The target is a HEPN domain-containing protein from Verrucomicrobiota, or possibly one domain of it.

Target sequence: MGVELYPTVRAWLTRARNDLANAEFTAGHRSDLFDTVVYHCQQAAEKAMKSYLVSEGLAIPKTHDVGKLVELAAAKHAEFSRLQQIADAITPLATEFRYPADDEAPMPTAQQTHDALAAARRIYEFVLSVLPAETHPV

Its site combines a helical surface, including L5, P7, T8 and W12, with a loop running through A59, I60 and K62. The binder is a 63-residue minibinder that meets it with its third strand, an acidic loop and a helix.

Starting design: MPPIIFDARIVKKDGKTIVTFTGRQGDKVTKRVFVFIDEDDDDDDDEIELLRDAFIEYVRQNQ

Predicted starting complex, target first:
């Protein structure tokens, strides 16, 4: 990755960090907002993965499917495949709890919320570990 | 110092959105191309604005 992309990658990583910070703060203070928490977990993972694709000069899919983003990244850096299961698990959280189904309006459980936070942190931290320190959020 | 002139060109073709940013300062020309794959109804204005702001930052830092 050339230095000309550092501000671009940093901008995406900063947005991912902000979503993760929002999710962590909200989870610690508002158990009635776990649907919002898991949404921001998915957003953090998606933005982190897109920052990696940008760093490699790859085309950016307009998708919420974090599993697909991980597949694309793994073609360039095979260790991304270790994230596949949690990426697939976090993907539905973009929409699953925002629009109640006809017969129910479930809130994520505390366990689902904890797992979403752990997955988002792991994806974000892995992406940081493979990107130059100059691209990390300040 | 000459002023920097920024331009953005957006072309939608064959399920892709191709965004070209150009920064010109005197004889110096900086160009960057990003490609999006259109898969959803998503609004891509926020992502394009993110790229534009980052490109402008890069060009200004490398005057």

All structures and binding effects here come from calculation, not experiment. Each trial mutates the parent, the best binder so far.

## Trial 1

Problem: Binder F36, on the third strand, packs against target I60 and K62. Is the F36Y variant predicted to bind worse than the parent?

Solution: Yes, much worse. No reliable pose emerges. The added hydroxyl may be hard to accommodate in these surroundings.

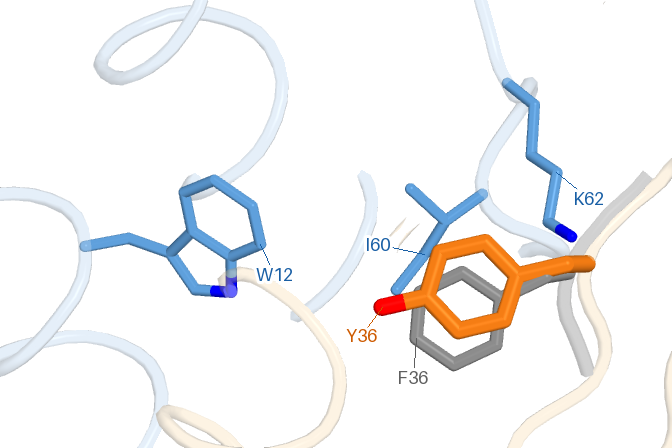
F36Y near target W12, I60 and K62, with the old side chain gray, the new one orange and target residues blue. Each close-up shows one of several predicted models, with close polar atoms joined by dashes; the text goes by what most predictions agree on, which may be fewer bonds.

## Trial 2

Problem: Binder R32, on the same strand, grazes target L5. Does R32Y strengthen or weaken the modelled complex?

Solution: It weakens it. Y32 packs against L5, and binder D40 gains a backbone hydrogen bond with target K62, so the contacts do not explain the loss.

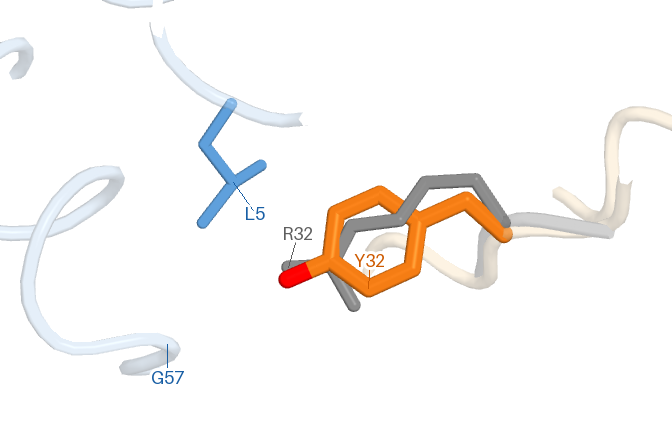
R32Y with target L5 and G57.

## Trial 3

Problem: In the binder's helix, E47 rests on target W12 and forms a salt bridge with K50, close to the like-charged E46. What happens to predicted binding with E47M?

Solution: It falls sharply, leaving no dependable pose. Methionine cannot pair with K50, which suggests that the salt bridge outweighs any repulsion from E46.

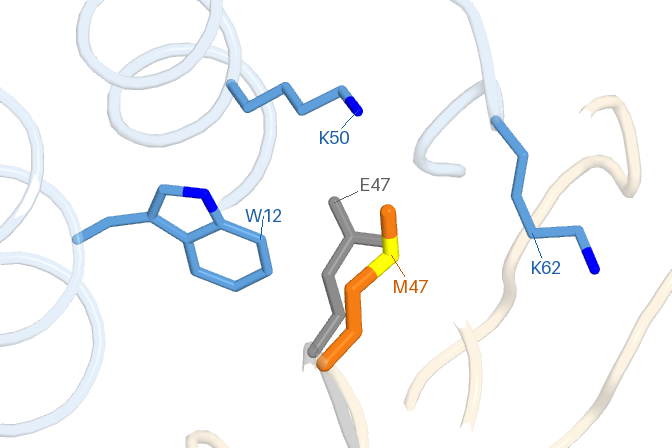
E47M, overlaid on the parent's pose, with target W12, K50 and K62.

## Trial 4

Problem: Binder Y58, later in the helix, lies against target E4 and P7. Is Y58N likely to strengthen binding?

Solution: No, it is predicted to be about neutral, and the parent stays. N58 keeps only the P7 contact, so the ring's reach to E4 seems dispensable.

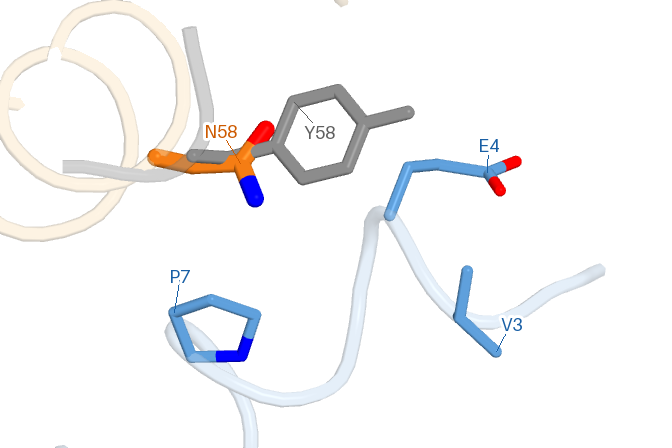
Y58N with target V3, E4 and P7.

## Trial 5

Problem: Binder L51, in the helix, lightly touches target T8 and W12. Would L51Q hurt the predicted grip?

Solution: Yes, badly, and no pose can be trusted. A polar amide probably suits this largely nonpolar spot poorly, however light leucine's contacts look.

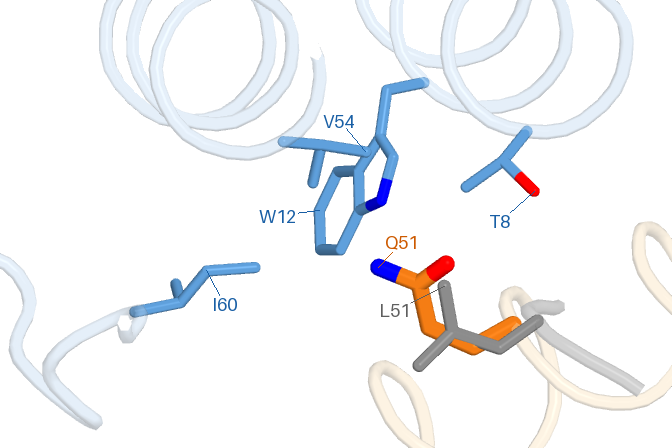
L51Q with target T8, W12, V54 and I60.

## Trial 6

Problem: Binder A54, in the helix, packs against target P7 and T8. Should we expect A54G to leave binding intact or change it?

Solution: The prediction changes for the better, and A54G is carried forward. G54 only brushes those residues. Removing the methyl might let the helix settle differently, but the contacts offer no clear explanation.

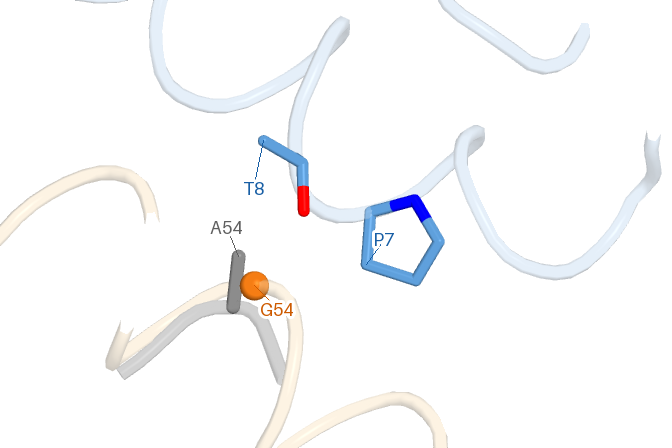
A54G with target P7 and T8.

## Trial 7

Problem: Binder F36 still packs against target I60 and K62. With G54 in place, is the F36Y variant predicted to bind worse than the parent?

Solution: Yes, far worse. Y36 keeps those contacts, but binder L50 loses target A11. In this setting, making room for the hydroxyl may displace the helix.

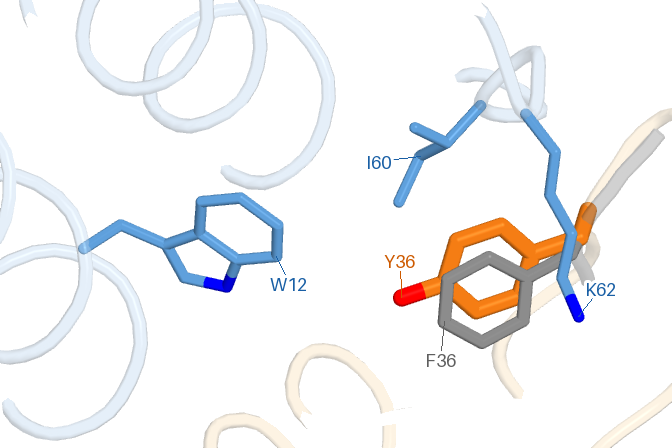
F36Y with target W12, I60 and K62.

## Trial 8

Problem: Binder L50, in the helix, covers target A11, W12 and R15. Does L50R strengthen or weaken the modelled complex?

Solution: It weakens it greatly. R50 reaches the same residues but brings positive charge near target R15 and K47, making repulsion a likely contributor.

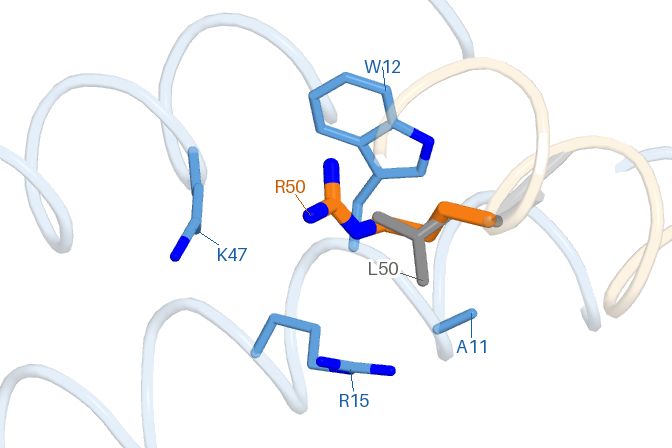
L50R with target A11, W12, R15 and K47.

## Trial 9

Problem: In the current parent, binder R32 packs against target E4 and forms a salt bridge with it. What happens to predicted binding with R32Q?

Solution: It increases, and R32Q joins the parent. Q32 hydrogen-bonds to the backbone of E4. This compact polar link may be worth more than a salt bridge between flexible side chains.

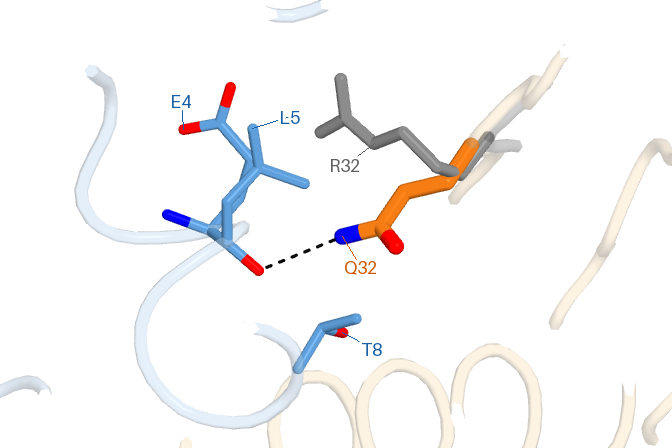
R32Q with target E4, L5 and T8.

## Trial 10

Problem: Binder D42, in the acidic loop, skims target K62 and H64. Is D42V likely to strengthen binding?

Solution: No, the prediction barely moves, and the parent stays. V42 packs against both residues, perhaps just enough to offset losing a negative charge near K62.

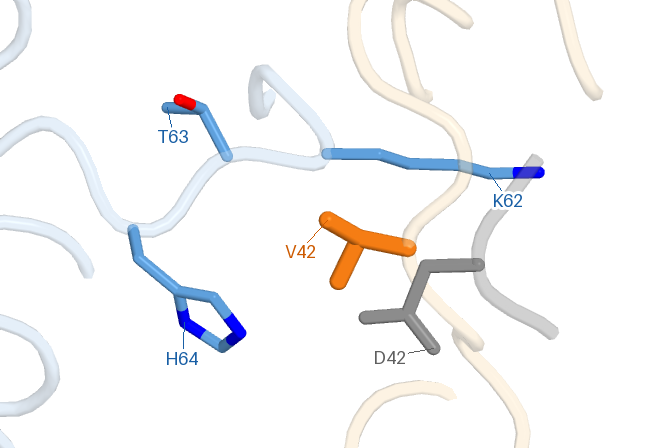
D42V with target K62, T63 and H64.

## Trial 11

Problem: Binder F34, on the third strand, rests on target L5. In the loop, D38 forms a salt bridge with target K62, while D42 skims K62 and H64. Would F34D, D38N and D42N together hurt the predicted grip?

Solution: Yes, severely, with no credible pose. A charge replaces the ring beside L5, and the loop loses acidic groups near K62. Either could be costly, and this trial cannot separate them.

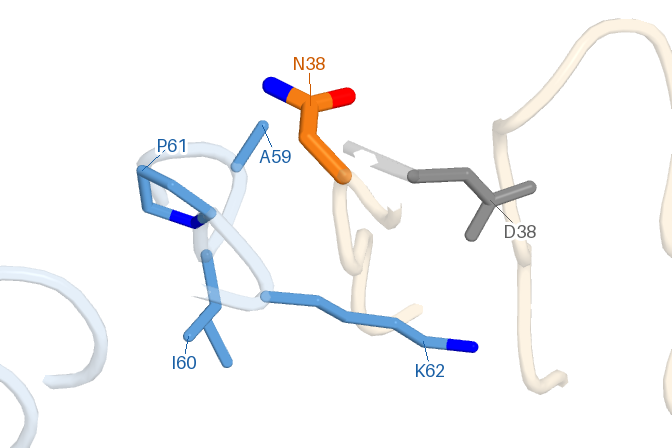
D38N, overlaid on the parent's pose, with target A59, I60, P61 and K62.

## Trial 12

Problem: Binder D40, in the loop, grazes target K62 and T63. Binder L50 covers target A11, W12 and R15, and binder E57 touches target P7 and pairs with R10. Should we expect D40E, L50F and E57L to leave binding intact or change it?

Solution: Predicted binding becomes much worse. E40 has no lasting contact, F50 keeps leucine's partners, and L57 retains only P7, although binder E39 gains packing against K62. The lost salt bridge or the bulkier ring may be responsible, but neither is isolated.

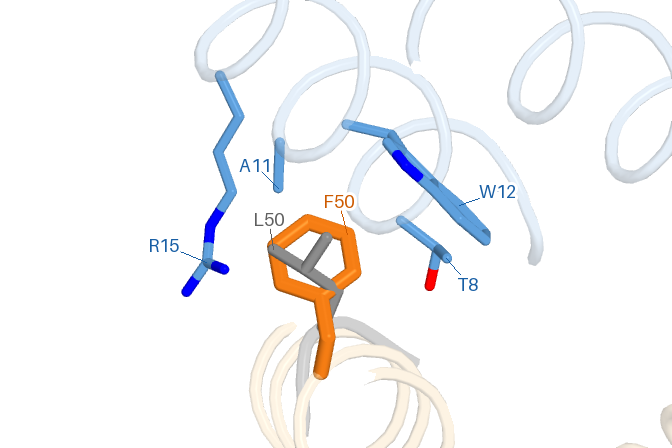
L50F with target T8, A11, W12 and R15.

## Trial 13

Problem: Along the binder's helix, L51 lightly touches target T8, W12 and V54, G54 brushes P7 and T8, and Q61 grazes P7. Is the variant with L51M, G54A and Q61A predicted to bind worse than the parent?

Solution: No, it is better, and all three mutations are kept. M51 packs against target T8, W12 and I60, the restored A54 presses on P7 and T8, and A61 makes no steady contact. Binder F34 gains target T8, while binder E39 packs against target K62 and D42 gains a backbone hydrogen bond to it.

Flexible methionine may fill the space between the target's helix and loop, though no single mutation can take the credit. Glycine at 54 is evidently not required.

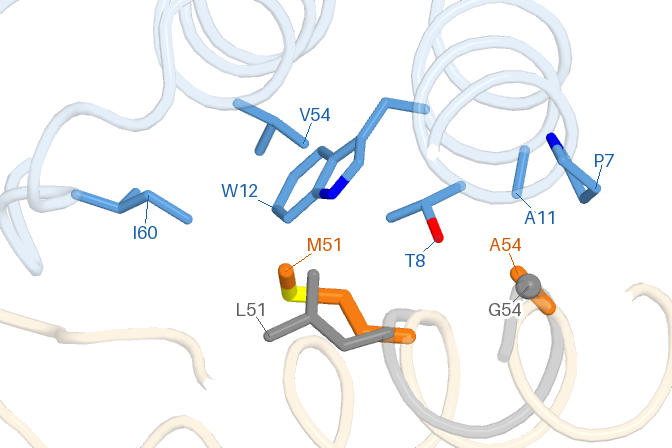
L51M and G54A with target P7, T8, A11, W12, V54 and I60.

## Trial 14

Problem: Binder F34 now packs against target L5 and T8. Does F34L strengthen or weaken the modelled complex?

Solution: It weakens it greatly. L34 holds no steady contact, binder D42 loses its hydrogen bond to target K62, and binder E57 leaves target P7. Being hydrophobic seems insufficient here without the ring's reach and shape.

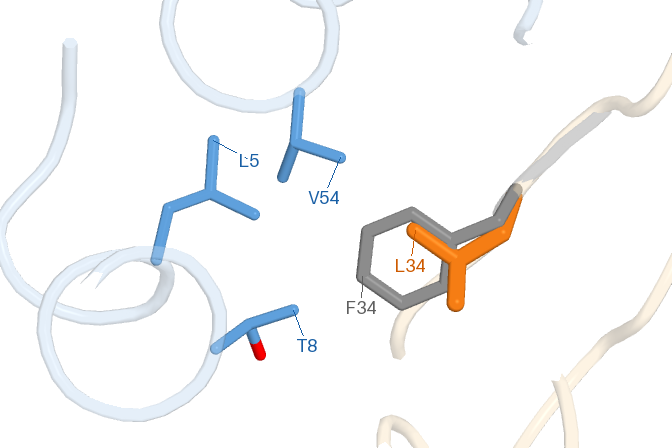
F34L with target L5, T8 and V54.

## Trial 15

Problem: Binder K12, on the first strand, sits near the like-charged target K62. Binder F36 packs against target I60 and K62, and binder D42 has a backbone hydrogen bond to K62. What happens to predicted binding with K12D, F36Y and D42V?

Solution: It stays about the same, and the parent is retained. D12 makes no lasting contact, Y36 keeps phenylalanine's partners, and V42 packs against target K62, T63 and H64. Binder D38 and D40 add contacts with K62, and E39 shifts its packing from K62 to target P61. Binder M51 loses target I60, and E57 loses P7.

Tyrosine's cost thus appears to depend on context. Relieved repulsion, the rearranged loop or the newer parent might compensate for it.

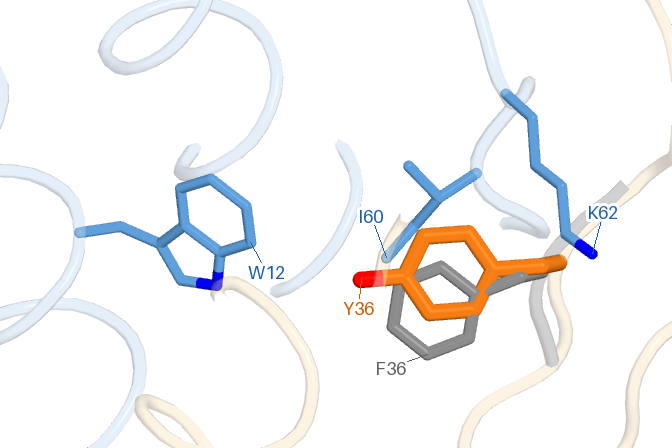
F36Y with target W12, I60 and K62.

## Trial 16

Problem: Binder V35 and I37, on the third strand, pack against target A59. Both form backbone hydrogen bonds with target I60, and I37 also with K62. Binder L50 covers target A11, W12 and R15. Are V35Y, I37D and L50Y likely to strengthen binding?

Solution: No, they are predicted to weaken it greatly. The strand's hydrogen bonds survive and Y35 keeps A59, but D37 loses A59 and Y50 loses A11. Binder E39 and D42 also give up contacts with K62. Poorer nonpolar packing is a plausible cause, though blame cannot be assigned individually.

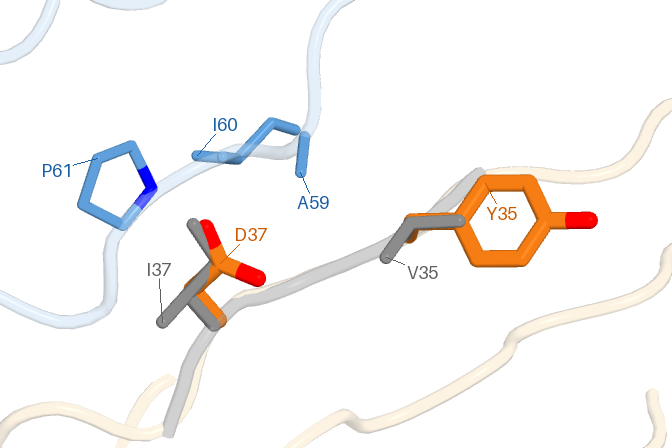
I37D and V35Y with target A59, I60 and P61.

## Trial 17

Problem: Binder F34 rests on target L5 and T8. Would F34D alone hurt the predicted grip?

Solution: Yes, drastically, and no reliable pose remains. Like leucine, aspartate lacks the ring, and it adds charge beside a nonpolar surface. This mutation could by itself account for trial 11, leaving the effects of D38N and D42N unresolved.

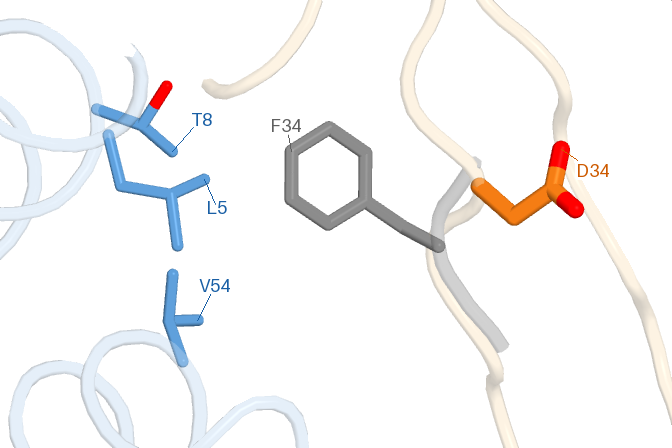
F34D, overlaid on the parent's pose, with target L5, T8 and V54.

## Trial 18

Problem: Binder I37 packs against target A59 and pairs its backbone with I60 and K62. Should we expect I37L to leave binding intact or change it?

Solution: Predicted binding stays about level, and the parent stands. L37 keeps those contacts and adds target P61, while binder D42 loses its hydrogen bond to K62. Backbone pairing seems to accommodate either side chain.

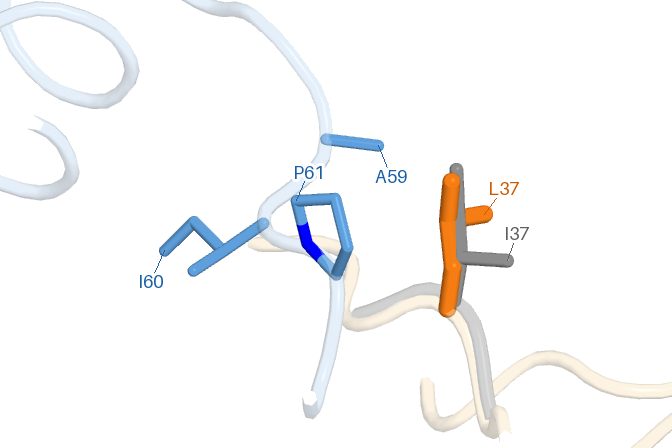
I37L with target A59, I60 and P61.

## What the target wants

The best design comes from trial 13. It differs from the start by R32Q, L51M and Q61A, and is predicted to bind far better, with a confidently modelled interface.

Final design: MPPIIFDARIVKKDGKTIVTFTGRQGDKVTKQVFVFIDEDDDDDDDEIELMRDAFIEYVRANQ

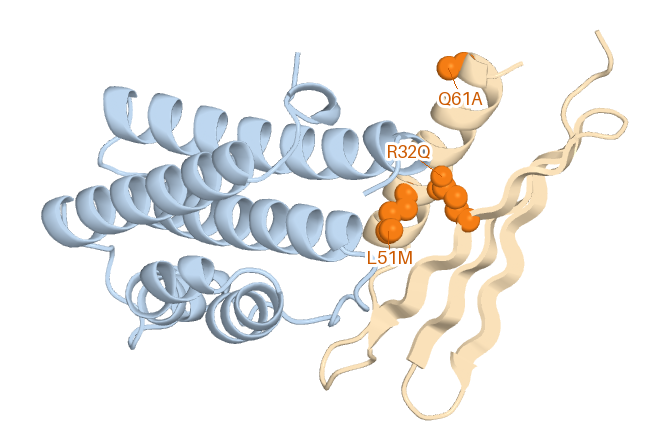
The final complex, target pale blue and binder pale orange, with side chains that differ from the start as orange spheres.

The predictions favor a binder strand whose V35 and I37 pair with the backbone of the target's loop, with leucine also acceptable at 37. They favor phenylalanine at 34 against target L5 and T8, phenylalanine at 36 against I60 and K62, and glutamine at 32 reaching the backbone of E4.

In the binder's helix, they favor leucine at 50 and methionine or leucine at 51 around target W12, with a small residue at 54. Glutamate at 47 pairs with target K50. The design also retains acidic E57, D38 and E39 opposite target R10, K62 and K68, though their separate contributions are untested. Binder positions 42 and 58 appear more tolerant.

The predictions disfavor leucine or aspartate at 34, tyrosine at 32, tyrosine introduced alone at 36, methionine in place of the charge at 47, positive charge at 50 and a polar amide at 51.